# Mutating a minibinder against an ArsR/SmtB family regulator

The target was a metalloregulator ArsR/SmtB family transcription factor from Macrococcus.

Target sequence: MAQDTCDLYLFDVEKVKRVKSQQDLVDLNPVLVIYKALADEKRLKICFSLLLEDELCVCDLANILDASVATTSHHLRYLNQAKVLDFRKEGKNAFYRLKDDHIKTLIRTALAHGGESDE

Starting binder: SPELTEEERIELFENKMEEDEVFLNHYELAVRLAVANGDIEELELIFALIEELMEDVEEFLEEFFAQ

The two are predicted to dock like this:
Amino acid sequence: MAQDTCDLYLFDVEKVKRVKSQQDLVDLNPVLVIYKALADEKRLKICFSLLLEDELCVCDLANILDASVATTSHHLRYLNQAKVLDFRKEGKNAFYRLKDDHIKTLIRTALAHGGESDE
Amino acid sequence: SPELTEEERIELFENKMEEDEVFLNHYELAVRLAVANGDIEELELIFALIEELMEDVEEFLEEFFAQ
Repeated sequence: MAQDTCDLYLFDVEKVKRVKSQQDLVDLNPVLVIYKALADEKRLKICFSLLLEDELCVCDLANILDASVATTSHHLRYLNQAKVLDFRKEGKNAFYRLKDDHIKTLIRTALAHGGESDE
Repeated sequence: SPELTEEERIELFENKMEEDEVFLNHYELAVRLAVANGDIEELELIFALIEELMEDVEEFLEEFFAQ
């Protein structure tokens, strides 16, 4: 259905077409999953902690959060499922880290931007 | 994706089992701490989290064997 510019509702047809075609090339669902996982104070504290220390286990993080091991593990599972972090195993222990440099950059940028409104 | 090689299918299953083992180990530790502290509310939370994990495992297995 071709749509020309209307007199009272003006939009740029070519810009809209370009943007829509670029959107068709991208699946935004994995991105939305990441943002939903980060929309929680405790999960953000986990991510910030993992920027400060490369690897932390569940007991380290539970003490950092002042939360139970169970609550902390629940947050870690959610972040792991969202591909925000992963872990390496040593016996029965898991040492968590942020998934990659893209995630690290995302967390750093959010912290920097959020800090601009303080002063 | 529906088109995984046999190698990729084995790796997917093994990674899932490894992840679930880690969280079960966390819940085992959590149970022992809650019992030691007499913390009934914490035990209730842990069992709810275990149930959630089991539901996730069931969903995974259904998808995995539906191929």

All structures and binding outcomes here were computed, not measured.

## Round 1: L49P

L49P replaced a leucine in binder helix 2 that rested against target A70 and H74. The variant was predicted to perform far worse than the incumbent, the starting design. No reliable bound structure emerged, probably because proline, lacking a backbone NH, disrupted the helix.

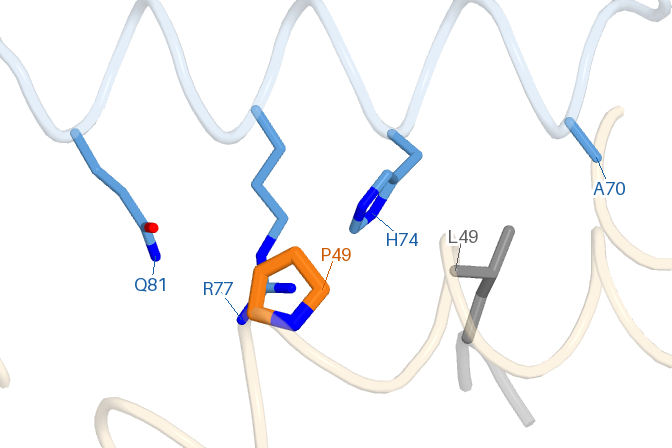
L49P overlaid on the incumbent's pose near target A70, H74, R77 and Q81, with the old side chain gray, the new one orange and target residues blue. Here and below, any dashes link polar atoms that lie close in one sampled model; a bond that most other predictions lack is treated as absent in the text.

## Round 2: E21D

E21D shortened a helix 1 glutamate that formed a salt bridge with target K89. Predicted binding stayed about as it was. D21 kept the bridge, suggesting that either acid could reach, and binder E28 gained another with target K92. The incumbent stayed.

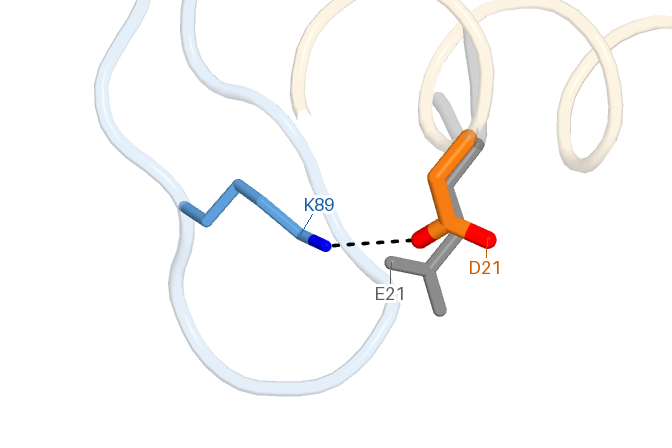
E21D beside target K89.

## Round 3: V22S

V22S altered a helix 1 valine nestled against target F87, K89 and A94. The variant was predicted to be a weaker binder than the incumbent. Serine traded those contacts for a hydrogen bond to target Y96, apparently poor compensation for the lost nonpolar packing.

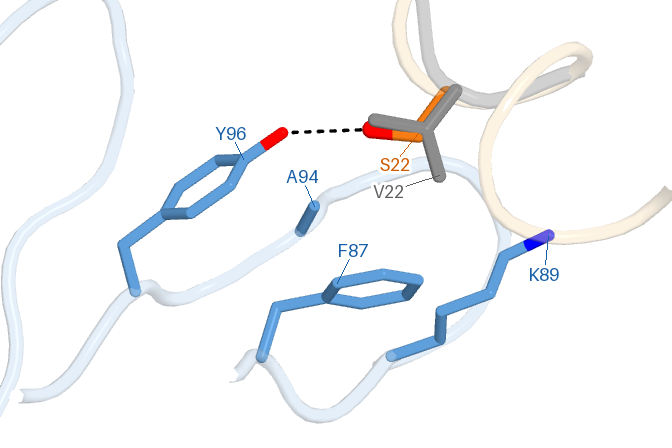
V22S among target F87, K89, A94 and Y96.

## Round 4: E55Q

E55Q neutralized a helix 2 residue with no persistent target contact. The prediction indicated little effect on affinity. Q55 also stayed clear of the target, which likely explained the indifference, and the mutation was not kept.

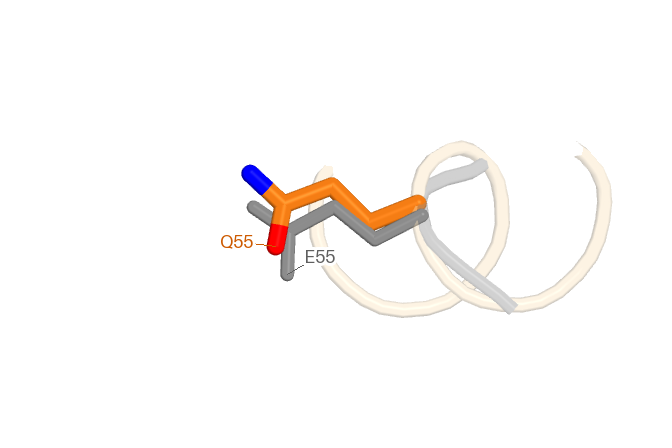
E55Q, with no target residue close enough to draw.

## Round 5: A30N

A30N enlarged a helix 1 alanine lying against target V69 and A70. In the model, this appeared to leave the binder far worse at binding. The complex could not be placed with confidence; the space probably suited only a small side chain.

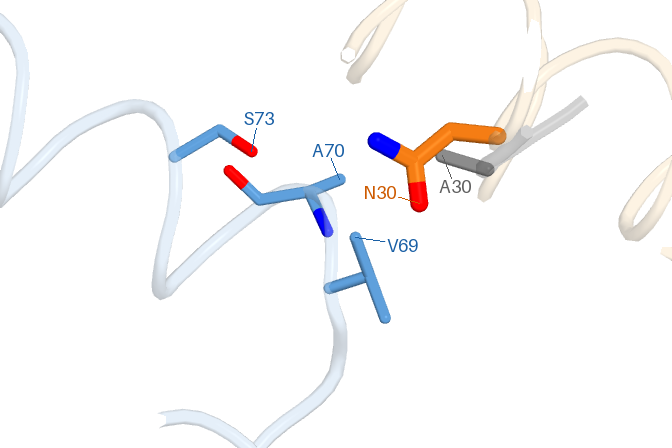
A30N near target V69, A70 and S73.

## Round 6: L29W/E42F

L29W/E42F replaced a helix 1 leucine touching target V69 and a helix 2 glutamate hydrogen-bonded to target S68. The variant performed far worse than the incumbent in the prediction and had no dependable docking arrangement. Aromatic bulk or the lost hydrogen bond could have been responsible, but neither mutation was tested alone.

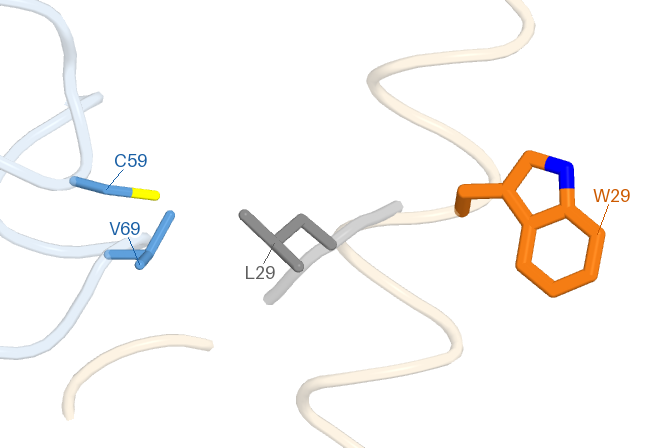
L29W overlaid on the incumbent's pose near target C59 and V69.

## Round 7: A30H

A30H put an imidazole ring where the binder's alanine met target V69 and A70. The mutation sharply reduced predicted binding. As with asparagine, the binding mode became uncertain, consistent with crowding.

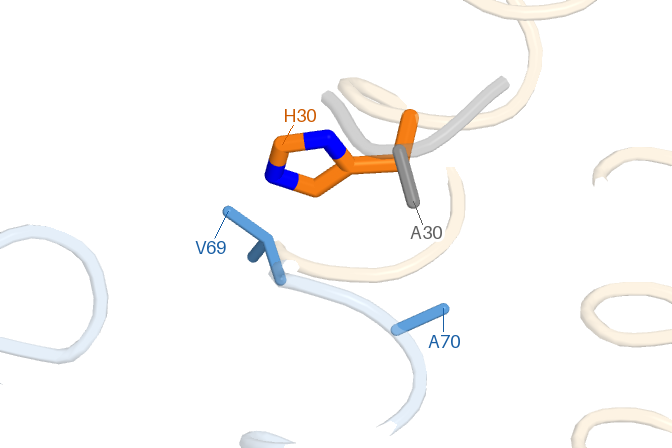
A30H beside target V69 and A70.

## Round 8: E19V/L45Y

E19V/L45Y changed a helix 1 glutamate lying against target F87 and a helix 2 leucine that only grazed target T71. The variant was predicted to be a far stronger binder and became the incumbent.

V19 still met F87, plausibly a better partner for valine than for a charged group, while Y45 reached target A70. Binder H26 switched its hydrogen bond from target S73 to Y96 and stopped packing against the latter. Binder F23 and Y27 gained contacts with target Y96 and S73, respectively. This round alone could not divide the credit between the mutations.

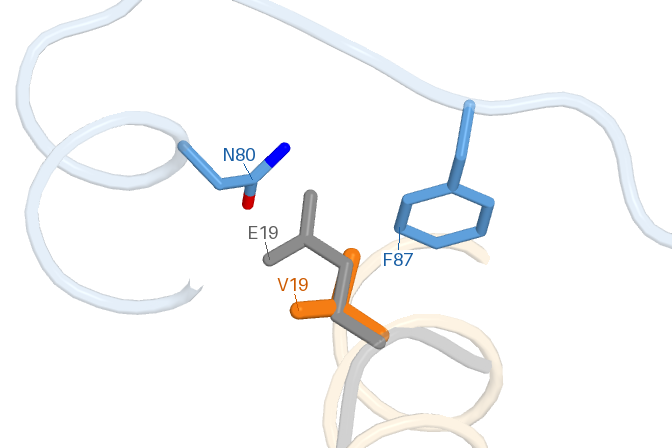
E19V near target N80 and F87.

## Round 9: V19E/E55Q

V19E/E55Q restored glutamate at the binder position touching target F87 and neutralized the noncontacting E55. The prediction showed a loss of affinity relative to the incumbent. Although E19 touched F87 and hydrogen-bonded to target N80, the round 8 shifts at binder F23, H26 and Y27 were undone. Since E55Q had been neutral earlier, losing valine was the likely cause.

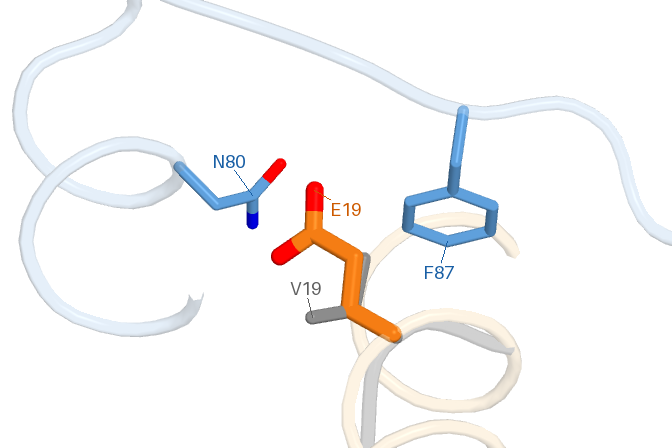
V19E near target N80 and F87.

## Round 10: E3H

E3H changed a loop residue near the binder's N terminus that had no lasting target contact. Modelled binding appeared no better or worse. H3 likewise stayed off the interface, and despite added packing by binder H26 and Y45, the incumbent was retained.

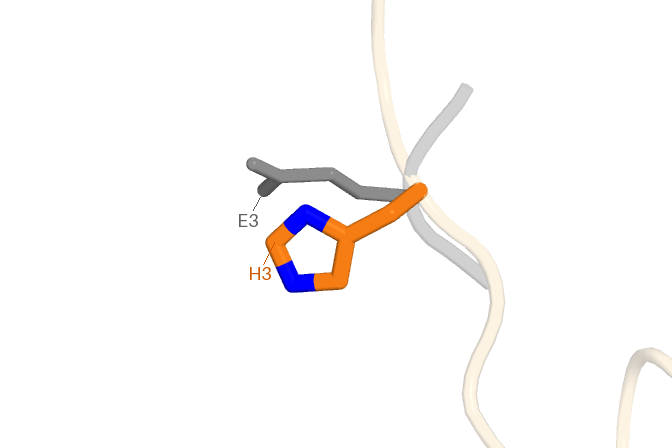
E3H, with no target residue within drawing range.

## Round 11: F23T/L49F

F23T/L49F shrank a helix 1 residue contacting target L76, R77 and Y96 and enlarged the helix 2 residue against target A70 and H74. The variant was predicted to perform worse than the incumbent.

T23 retained only R77. F49 added target T71, and binder D20 formed a salt bridge with R77, but binder Y45 lost A70. Removing the ring at position 23 may have outweighed the gains, though L49F could also have contributed.

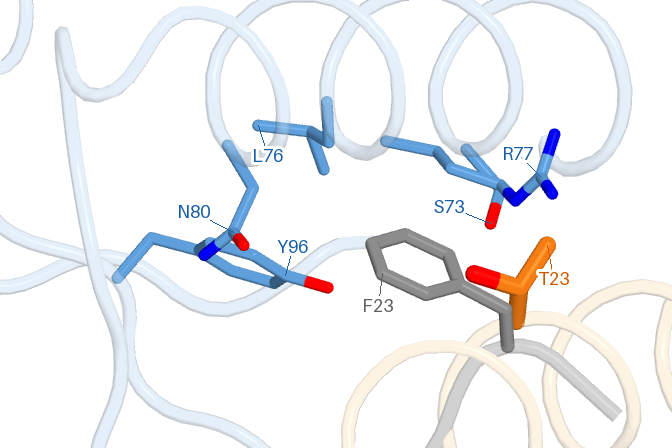
F23T among target S73, L76, R77, N80 and Y96.

## Round 12: V22S/L33M

V22S/L33M altered two helix 1 residues, the valine against target F87, K89 and A94 and a leucine against target V69. Together they greatly reduced predicted binding. S22 held only F87, whereas M33 still touched V69. Round 3 implicated the serine, although methionine might have deepened the loss.

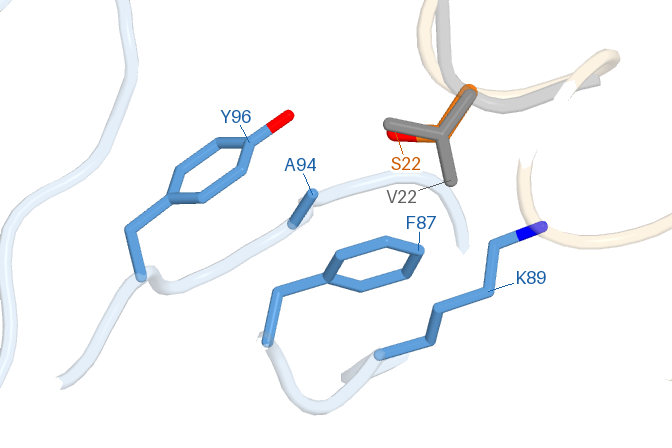
V22S near target F87, K89, A94 and Y96.

## Round 13: F23L

F23L exchanged the binder ring contacting target L76, R77 and Y96 for an aliphatic side chain. Versus the incumbent, this was predicted to be a far weaker binder. No convincing complex formed, suggesting that the site needed phenylalanine's broad, flat surface. The contacts did not explain why the threonine-containing variant had suffered less.

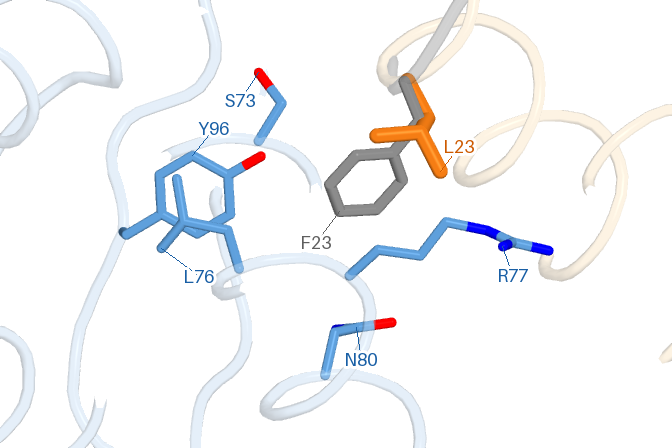
F23L overlaid on the incumbent's pose near target S73, L76, R77, N80 and Y96.

## Round 14: A30M

A30M placed a long, flexible side chain at the binder position facing target V69 and A70. The prediction indicated a large affinity loss, again without a trustworthy bound structure. Because methionine is nonpolar, size rather than polarity best explained all three results here.

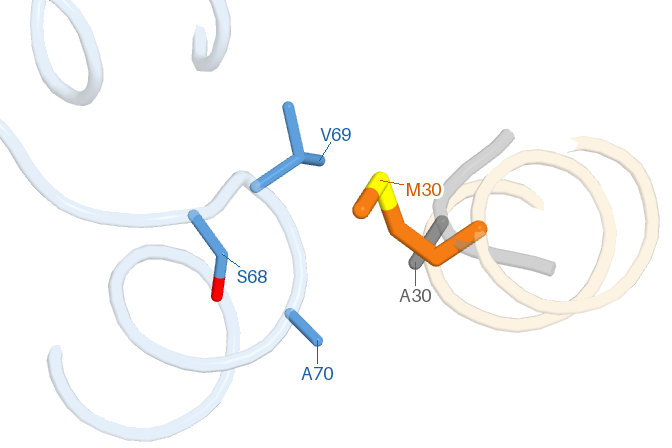
A30M near target S68, V69 and A70.

## Round 15: E42Q/E52S

E42Q/E52S removed two helix 2 charges, one hydrogen-bonded to target S68, the other just brushing target H74 and R77. The modelled variant appeared far worse at binding, and its placement was unresolved. A weakened S68 bond or reduced attraction to R77 was plausible, but the effects could not be separated.

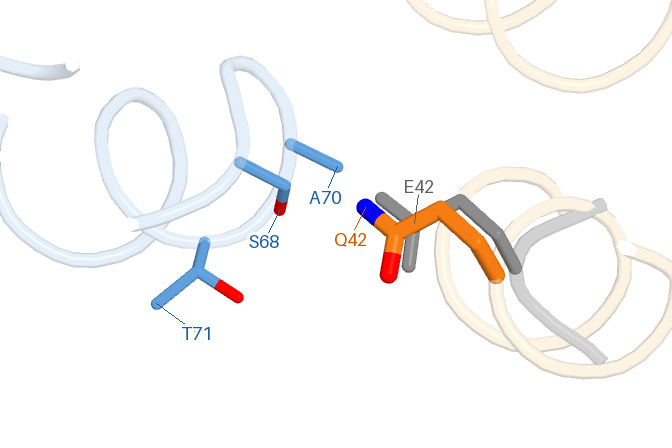
E42Q overlaid on the incumbent's pose near target S68, A70 and T71.

## Round 16: H26E

H26E replaced a helix 1 histidine that touched target V58 and S73 and hydrogen-bonded to target Y96. The variant was predicted to perform better than the incumbent and succeeded it. E26 packed against all three and hydrogen-bonded to both S73 and Y96, while binder F23 gained target N80. The carboxylate probably helped by engaging two hydroxyls that histidine had engaged only one at a time.

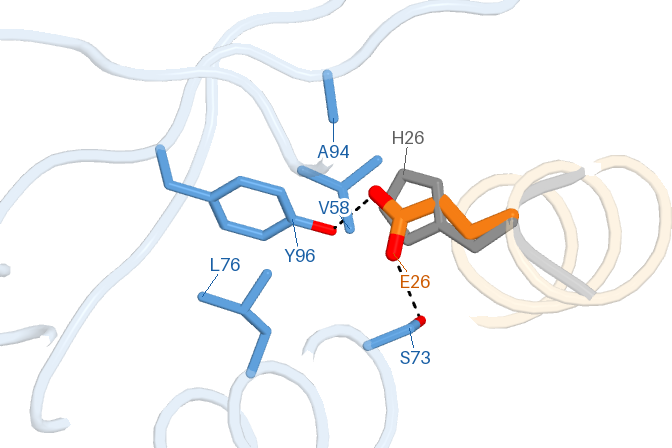
H26E among target V58, S73, L76, A94 and Y96.

## The final design and the target's preferences

The best design carried E19V/H26E/L45Y and was predicted to bind far better than the starting one, with a confidently modelled interface.

Final binder: SPELTEEERIELFENKMEVDEVFLNEYELAVRLAVANGDIEELEYIFALIEELMEDVEEFLEEFFAQ

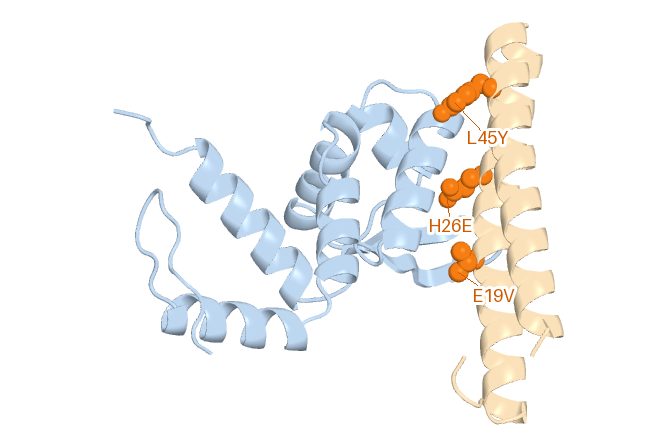
The final complex, with the target pale blue, the binder pale orange and side chains differing from the start as orange spheres.

On binder helix 1, the predictions favored nonpolar V19 and V22 against target F87, aromatic F23 against target L76, R77 and Y96, and a carboxylate at position 26 joining target S73 and Y96. Binder position 30 needed to stay small against target V69 and A70, and position 21 accepted either acid opposite target K89.

On helix 2, the favored design set Y45 and L49 against target A70, E42 against target S68, and the untested L53 and D56 against target R77. Support for Y45, and for keeping L29, E42 and E52, came only from paired mutations.

The predictions argued against bulk at binder position 30, polar replacements at 19 or 22, loss of the ring at 23 and proline at 49. Mutations at the noncontacting positions 3 and 55 offered no predicted benefit.